Side-chain changes in a minibinder against a PIN domain-containing protein

The binder covers a mixed surface on its target, a PIN domain-containing protein from Pseudomonadota. Helices supply a largely hydrophobic patch of phenylalanine, methionine and valine, while neighbouring loops add a proline, a tyrosine, several aspartates and an arginine. All structures and outcomes here are computed predictions, untested by experiment.

Target sequence: MPNLPFPRVVLDTNTVMALWLFEDPALARLRDAIEVRQFTLVTRADALDELRHVLAYRQFGVAAERQAAILTGYAARVTLLPDRDGPALVDAPAQALPALPLCRDRDDQKFLEIARDGEASHLISRDKALLKLNRHRLLRSLFAVLTPENFAQAFASR

Starting binder, 84 residues: HMTQAQIENKVNRIKAQAYNLLFFLPWGKQSYEELLEKLLALRKDHDEFVREEGEYFTEEQKEKLKEYKKLIEELIKEVREKLQ

Co-folded model of the target and the binder:
């Protein structure tokens, strides 16, 4: 199959924060491309729950209305995968899923799973532990792990 | 020699960098040594920007940069305490 017109992409929690809470000027083009739906965002309920908790972190000082606006806006942009441990996955016929490398940070393993299960081309992160897995043998045929800056540059070059 | 648009962009960039480092402090994504190195580099960049372009800042830009400097210094203090 040649290139899909709308590649599937996974964002880690920090990237969501950088795009819509911190509003990082370095990511303005990527934010615009997402908002005009140049590619599909994929996530899972546990990653949304992490975003909810992080938005509520007191030291960011984010008003509740702003927290809800960001969460609702992101949820409206994403395609939601089934829960990993939901009844449908338990009852489905066993299928071999591609193996994943183990991320040293256990909290980030969910993003590798989401990218595999969602058939994403990219996982976008600034997390060193995830970025070290880019080009890992087990990910070579699955997805790349790039910073939001490097993804934006690669996407613009196409 | 920076334009107002360039100054505003850099003010916003310093904000984003400071809040990104705040994100990594409670969630343990980087060693405290690496985090301190980045915080000191950000402080240096902030201070040089203020020294070199400060006469051209609007009052709003001045207040924002004071706020971000306070955050950067608080983070440096916290990380140094963790390293003791």
């Amino acid at each position: 199959m040649p290139n899909l017109p709308f590649p599937r992409v996974v964002l880690d929690t920090n990237t969501v924060m950088a795009l819509w809470l911190f509003e990082d000027p370095a990511l303005a083009r990527l934010r615009d491309a997402i908002e005009v739906r140049q590619f599909t965002l994929v996530t899972r309920a546990d990653a949304l729950d992490e975003l909810r908790h992080v938005l509520a972190y007191r030291q960011f000082g984010v008003a509740a209305e702003r927290q809800a606006a960001i969460l609702t806006g992101y949820a409206a942009r994403v395609t939601l995968l089934p829960d990993r441990d939901g009844p449908a996955l338990v009852d489905a016929p066993a299928q071999a899923l591609p193996a994943l490398p183990l991320c040293r940070d256990r909290d980030d393993q969910k993003f590798l799973e989401i990218a595999r299960d969602g058939e994403a081309s990219h996982l976008i992160s600034r997390d060193k532990a995830l970025l070290k897995l880019n080009r890992h043998r087990l990910l070579r045929s699955l997805f790349a792990v790039l910073t939001p800056e490097n993804f934006a540059q690669a996407f613009a070059s196409r | 020699h920076m334009t107002q648009a360039q100054i505003e962009n850099k003010v916003n960039r310093i904000k984003a960098q400071a809040y990104n480092l705040l994100f990594f402090l409670p969630w343990g994504k980087q060693s405290y040594e690496e985090l301190l190195e980045k915080l000191l580099a950000l402080r240096k960049d902030h201070d040089e920007f203020v020294r070199e372009e400060g006469e051209y800042f609007t009052e709003e830009q001045k207040e924002k940069l004071k706020e971000y400097k306070k955050l950067i210094e608080e983070l440096i203090k916290e990380v140094r305490e963790k390293l003791q």

The binder's first helix makes most of the interface. Its Asn12, Arg13 and Ala16 lie along the target loop bearing Asp24 and Pro25, and its Tyr19, Leu22, Phe23 and Trp27 cover the hydrophobic patch. Beyond that helix, binder Lys29 forms salt bridges with target Asp105, Asp108 and Asp127, and binder Glu34 pairs with target Lys128. Each candidate makes one change to the working design, the best binder so far, and is compared with it.

1. With p.Asn20Glu, the candidate comes out behind in the prediction. Binder Asn20 hydrogen-bonds to target Asn14. The longer glutamate gives up that bond, lies against target Phe22 and forms a salt bridge with Arg126, but also brings its charge near Asp24. Binder Trp27 loses touch with target Phe60 as well. These costs appear to outweigh the new ion pair, and Asn20 stays.

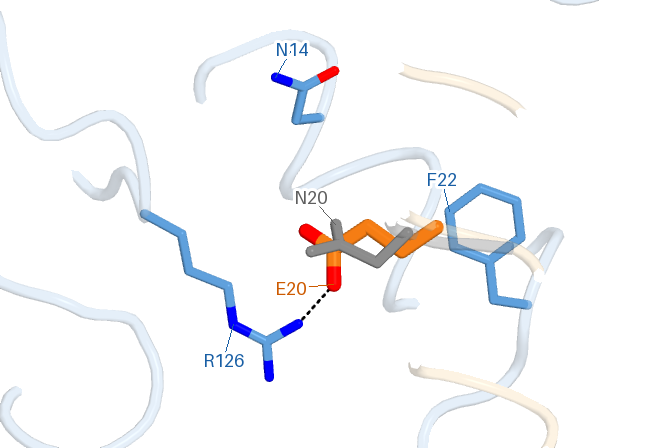
The p.Asn20Glu change, with the old side chain in gray, the new one in orange, and target Asn14, Phe22 and Arg126 in blue. Here and below, any dashes link polar atoms that lie close in one sampled model; the description keeps to bonds found in a majority of the models.

2. The change p.Tyr19Glu puts the candidate far behind. Binder Tyr19 rests against target Phe22, whereas the glutamate variant cannot be placed on the target with confidence. Replacing an aromatic ring with a carboxylate probably removes useful packing and leaves a charge beside a nonpolar surface.

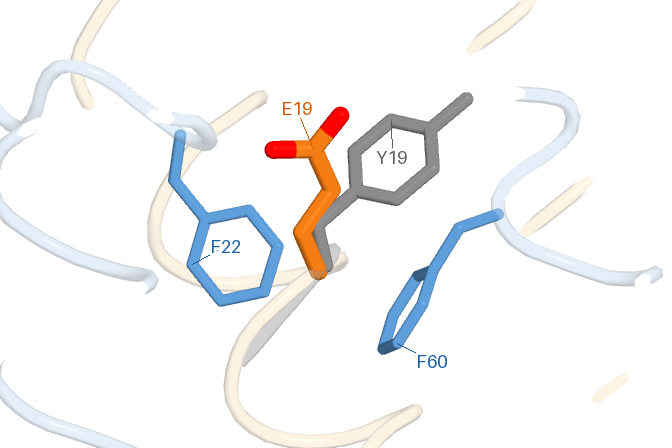
The p.Tyr19Glu variant laid onto the working design's pose, with target Phe22 and Phe60.

3. The p.Asn9Met candidate finishes about level with the working design. Binder Asn9 only grazes target Pro25, and methionine does no more. A flexible hydrophobic chain seems to add little if it does not settle against the target, and the change is not kept.

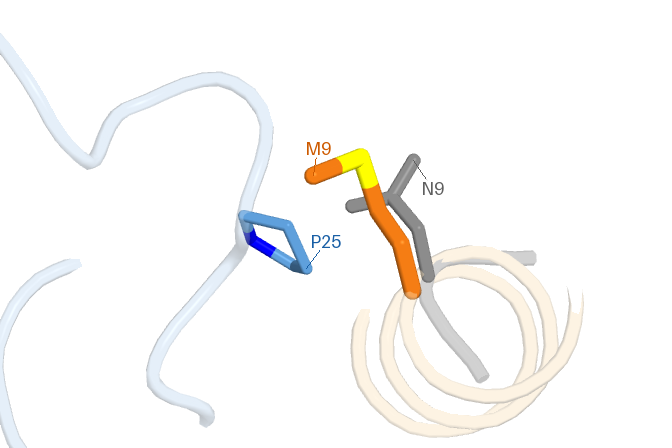
Binder position 9 in p.Asn9Met, beside target Pro25.

4. The prediction places p.Trp27Met behind. At the end of the first helix, binder Trp27 spans target Val54, Tyr57 and Phe60. Methionine finds no stable contact here, and the neighbouring binder Pro26 also comes away from target Tyr57. In this setting the broad indole ring appears to hold the helix end against the target, so Trp27 is retained.

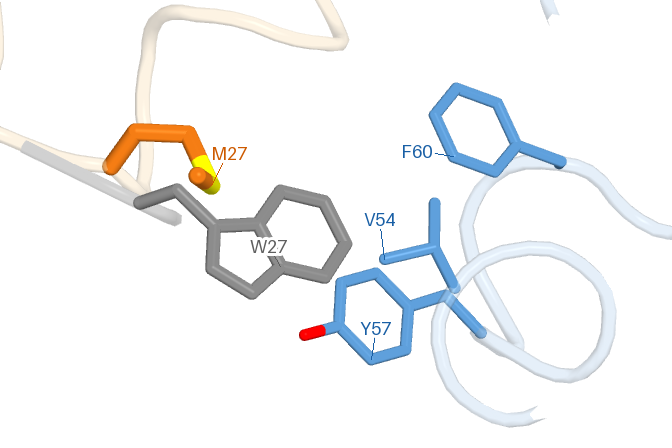
The p.Trp27Met change with target Val54, Tyr57 and Phe60.

5. With p.Phe24Tyr, the candidate falls far behind. Either ring lies against target Asn14, but with tyrosine, binder Phe23 loses target Thr13 and binder Trp27 loses target Phe60. The only chemical difference is a hydroxyl group, which may be hard to accommodate without shifting the neighbouring side chains.

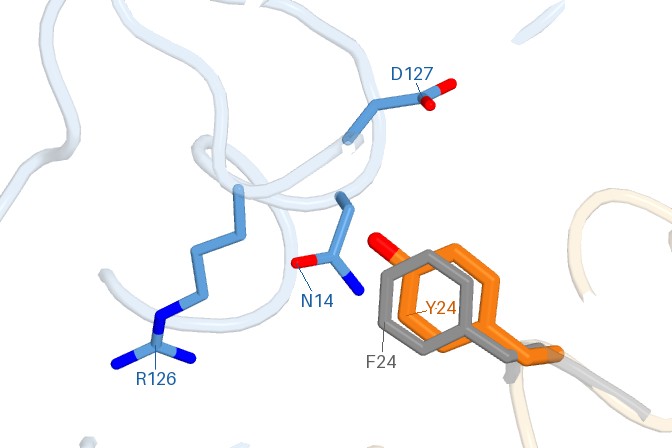
A close view of p.Phe24Tyr with target Asn14, Arg126 and Asp127.

6. The p.Phe23Ser candidate comes out far behind in the prediction. Binder Phe23 sits at the heart of the site, touching target Thr13, Asn14, Met17, Phe22, Val54 and Phe60. With serine, no reliable arrangement of the complex emerges. A small polar side chain presumably leaves this largely hydrophobic pocket unfilled.

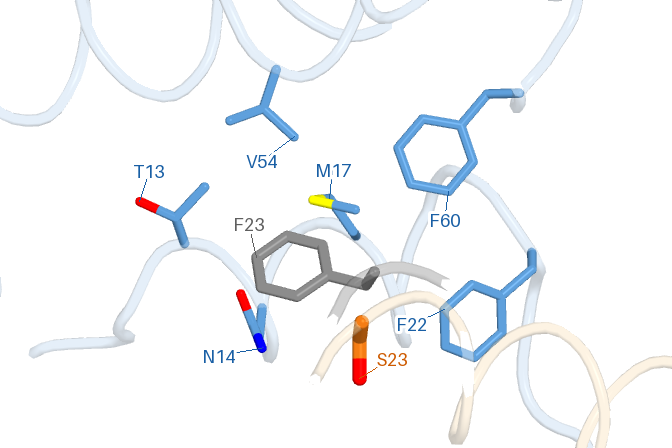
The p.Phe23Ser change among target Thr13, Asn14, Met17, Phe22, Val54 and Phe60.

7. At the same position, p.Phe23Gln lands far behind the working design. The extensive packing of binder Phe23 again gives way to an uncertain placement. Glutamine is longer than serine, so restoring some bulk is not enough, and the pocket probably needs the flat, nonpolar face of the ring.

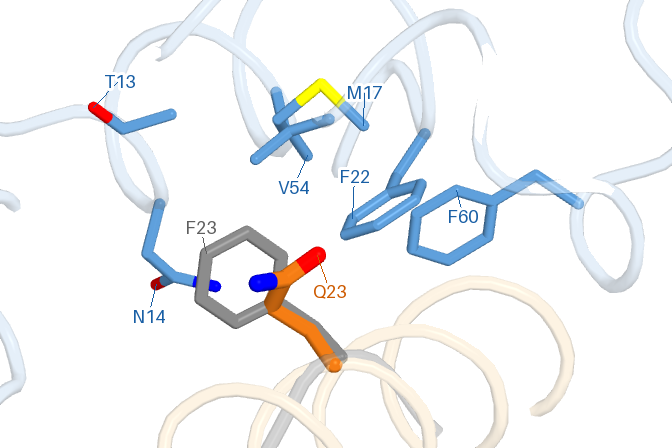
The p.Phe23Gln variant overlaid on the working design's pose, with target Thr13, Asn14, Met17, Phe22, Val54 and Phe60.

8. The change p.Asn20Arg leaves the candidate far behind. Binder Asn20 bonds to target Asn14, but the arginine variant has no dependable pose from which to read contacts. Arginine may be too long for this space, and its charge could be repelled by target Arg126. Excess length would also fit the glutamate result.

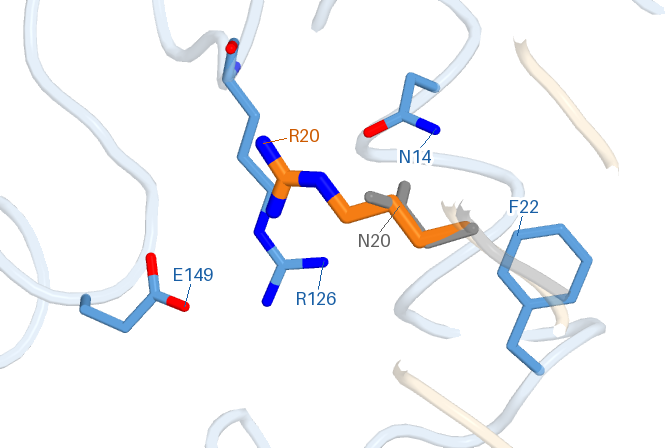
The p.Asn20Arg variant set on the working design's pose, with target Asn14, Phe22, Arg126 and Glu149.

9. For p.Ala16His, the predicted result is far behind the working design. The methyl group of binder Ala16 fits against target Asp24, and with histidine the binder's position becomes uncertain. The helix likely passes too close to the target loop to leave room for a ring.

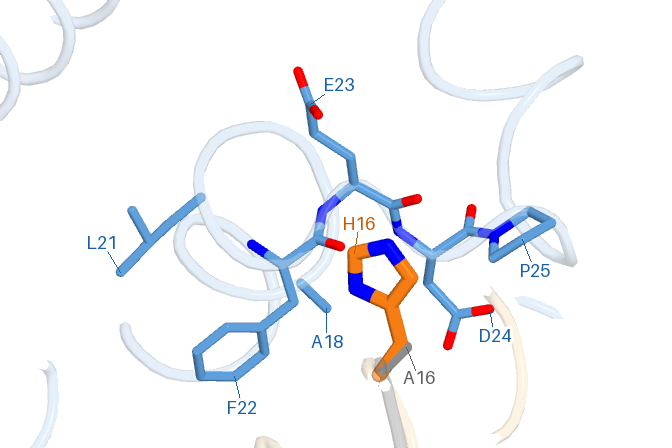
The p.Ala16His variant laid onto the working design's pose, with target Ala18 and Leu21 through Pro25.

10. With p.Asn9Tyr, the candidate comes out far ahead in the prediction. Where binder Asn9 hardly reaches target Pro25, tyrosine packs against it. Aromatic faces pair well with proline rings, which may explain why tyrosine helps where methionine makes no difference. Tyr9 enters the working design.

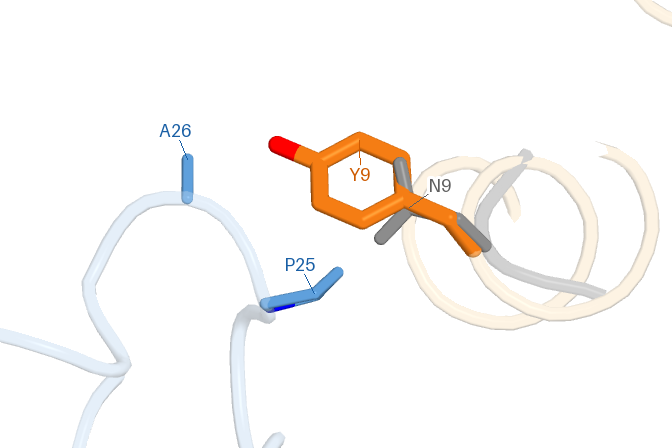
Binder position 9 in p.Asn9Tyr, with target Pro25 and Ala26.

11. The p.Ala16Ile candidate ends far behind the new working design. Binder Ala16 sits against target Asp24, while the isoleucine variant yields no trustworthy complex. Since a branched hydrocarbon fares as poorly as the polar ring of histidine, size is the likely problem. Ala16 stays.

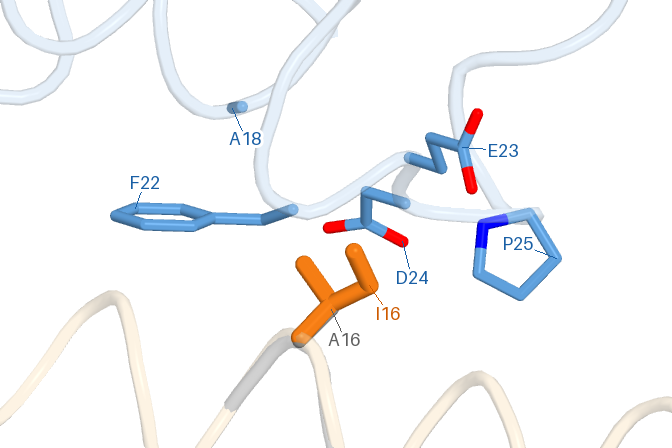
The p.Ala16Ile variant overlaid on the working design's pose, with target Ala18 and Phe22 through Pro25.

12. The change p.Leu22Ile comes out behind. Both side chains touch target Gln59 and Phe60, but with isoleucine, binder Trp27 loses its own contact with Phe60. Isoleucine branches closer to the backbone and favors a helix somewhat less, so it may disturb the packing nearby. Leu22 is kept.

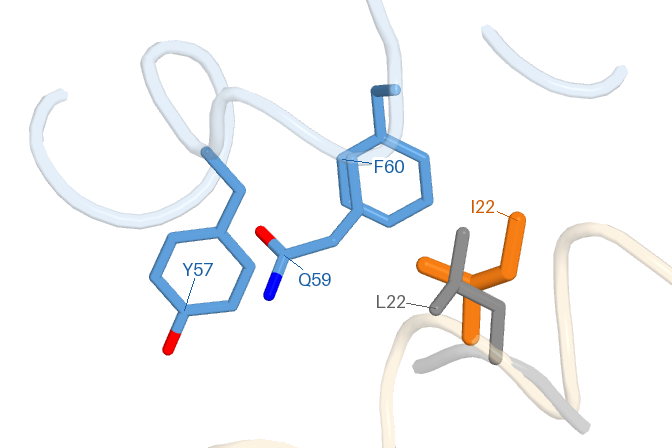
A close view of p.Leu22Ile with target Tyr57, Gln59 and Phe60.

13. The prediction puts p.Pro26Leu ahead. Binder Pro26 touches target Tyr57, whereas leucine lies against Gln59 and Phe60. Its neighbours adjust: binder Trp27 trades target Phe60 for Glu50, and binder Phe24 gains target Arg126. Leucine offers more nonpolar surface and restores a backbone NH that proline lacks, so packing, helix geometry or both may contribute. Leu26 is carried forward with Tyr9.

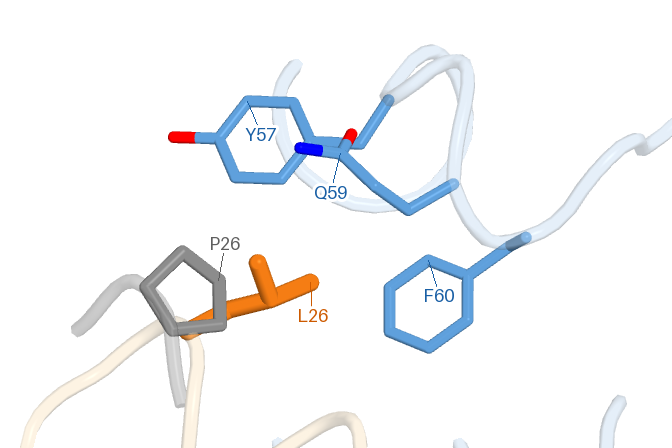
The p.Pro26Leu change beside target Tyr57, Gln59 and Phe60.

14. With p.Asn12Ala, the prediction is essentially unchanged. Alanine touches target Pro25 just as binder Asn12 does, suggesting that the amide group contributes little. The working design keeps Asn12.

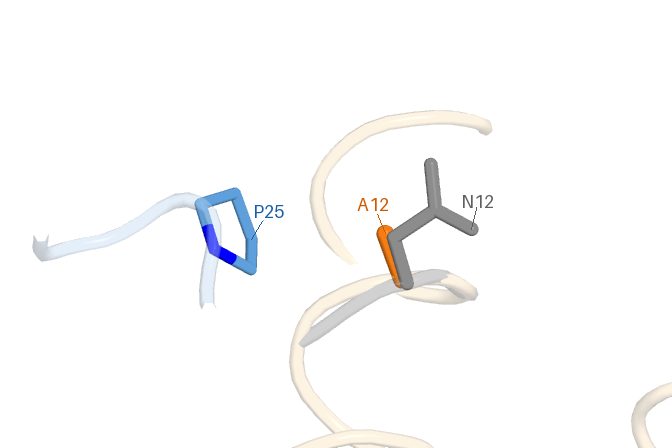
Binder position 12 in p.Asn12Ala, next to target Pro25.

15. Made on the design carrying Tyr9 and Leu26, p.Trp27Met comes out ahead. Binder Trp27 now contacts target Glu50, Val54 and Tyr57, and methionine keeps the last two, although it has no stable contact in candidate 4. Binder Leu26, which covers target Phe60, may seat the helix end so that a slimmer chain fits better. That is an inference, since the two backgrounds also differ at position 9. Met27 joins the working design.

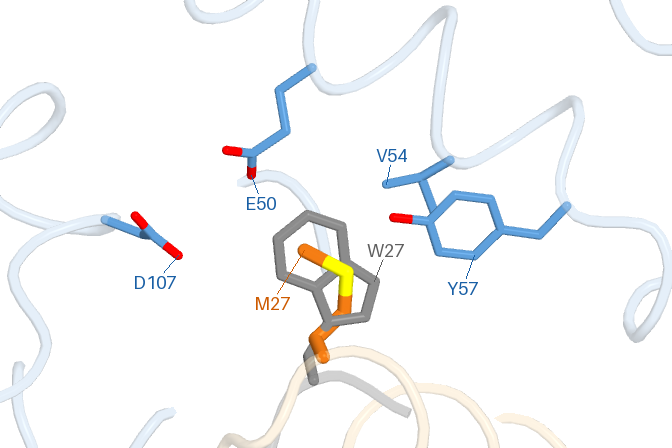
The p.Trp27Met change with target Glu50, Val54, Tyr57 and Asp107.

16. The p.Arg13Lys candidate runs about even. Like binder Arg13, lysine forms a salt bridge with target Asp24, touches Pro25 and sits near the like charge of Arg126, though it no longer reaches Ala26. Either positive side chain seems to serve, and Arg13 remains.

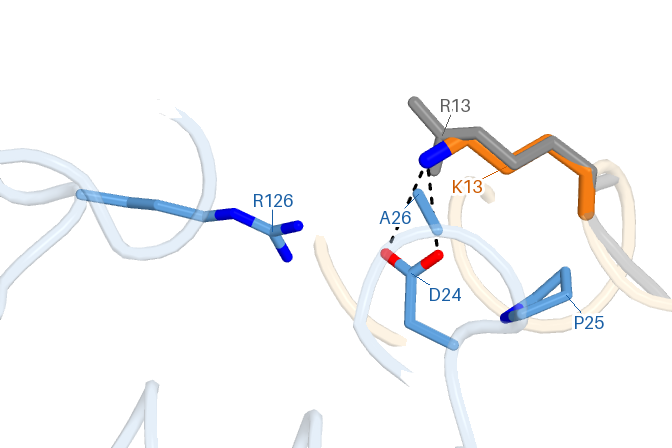
A close view of p.Arg13Lys with target Asp24, Pro25, Ala26 and Arg126.

17. The change p.Met27Arg comes out neither ahead nor behind. Arginine preserves the packing of binder Met27 against target Val54 and Tyr57, and adds salt bridges to Glu50 and Asp107 and a hydrogen bond to Tyr57. The cost of shedding water and fixing a long side chain in place may offset these additions. Met27 stays.

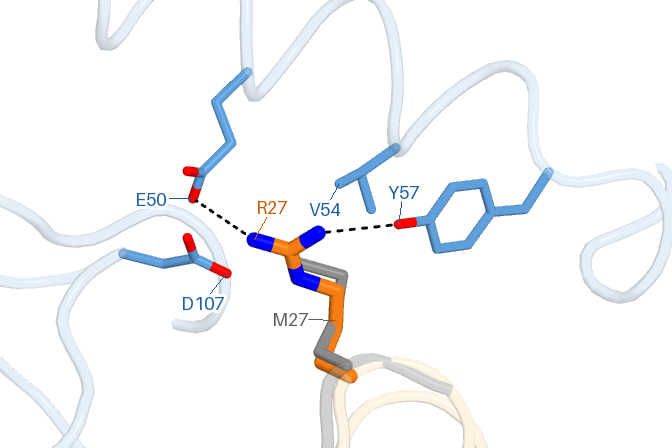
The p.Met27Arg change among target Glu50, Val54, Tyr57 and Asp107.

18. With p.Asn20Asp, the candidate is about level in the prediction. Aspartate keeps the hydrogen bond to target Asn14 and adds a salt bridge to Arg126, while binder Phe24 and Lys29 gain packing against target Asp127. Set beside the glutamate result on an earlier background, this suggests that short length and the Asn14 bond matter more than negative charge. Asn20 is retained.

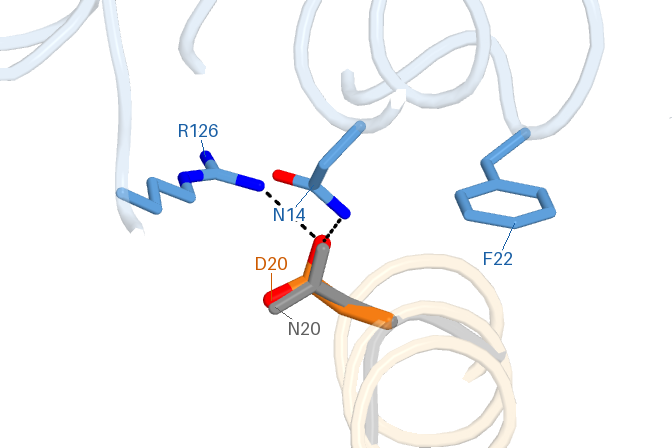
Binder position 20 in p.Asn20Asp, with target Asn14, Phe22 and Arg126.

The best design overall is candidate 15, which carries p.Asn9Tyr/p.Pro26Leu/p.Trp27Met. It comes out far ahead of the starting binder, with a confidently predicted interface.

Final sequence: HMTQAQIEYKVNRIKAQAYNLLFFLLMGKQSYEELLEKLLALRKDHDEFVREEGEYFTEEQKEKLKEYKKLIEELIKEVREKLQ

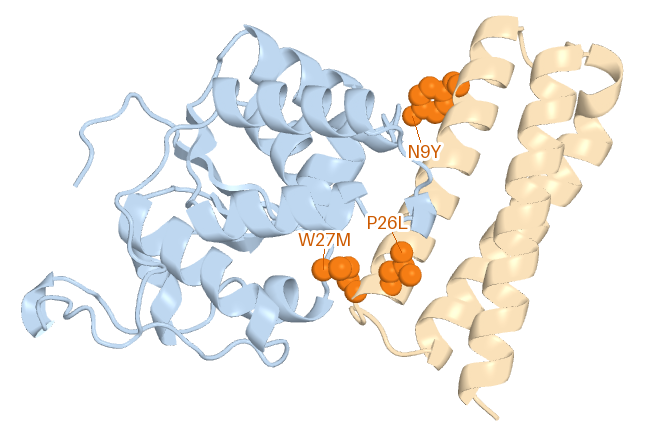
The whole final complex, with the target in pale blue, the binder in pale orange and the side chains that differ from the start as orange spheres.

Against this target, the predictions favor a helix with an aromatic centre: binder Phe23 in the hydrophobic pocket, Tyr19 against target Phe22, and Phe24 against target Asn14. They disfavor polar replacements at binder position 23, glutamate at 19 and an added hydroxyl at 24. Nearby, they prefer a side chain as small as alanine at 16, and a short partner for target Asn14, asparagine or aspartate, at 20. Every larger residue tried at these two positions falls behind.

At the ends of the interface, the predictions favor tyrosine at binder position 9 against target Pro25, and leucines at 22 and 26 over target Gln59 and Phe60, in preference to isoleucine and proline respectively. With these in place, methionine or arginine suits position 27, although tryptophan does better than methionine in the starting context. Binder position 12 accepts alanine and 13 accepts lysine. The salt bridges of binder Lys29 and Glu34 persist, but no candidate tests their worth. No candidate that adds a salt bridge comes out ahead, so the predictions point to well-fitted nonpolar packing as the better source of gains.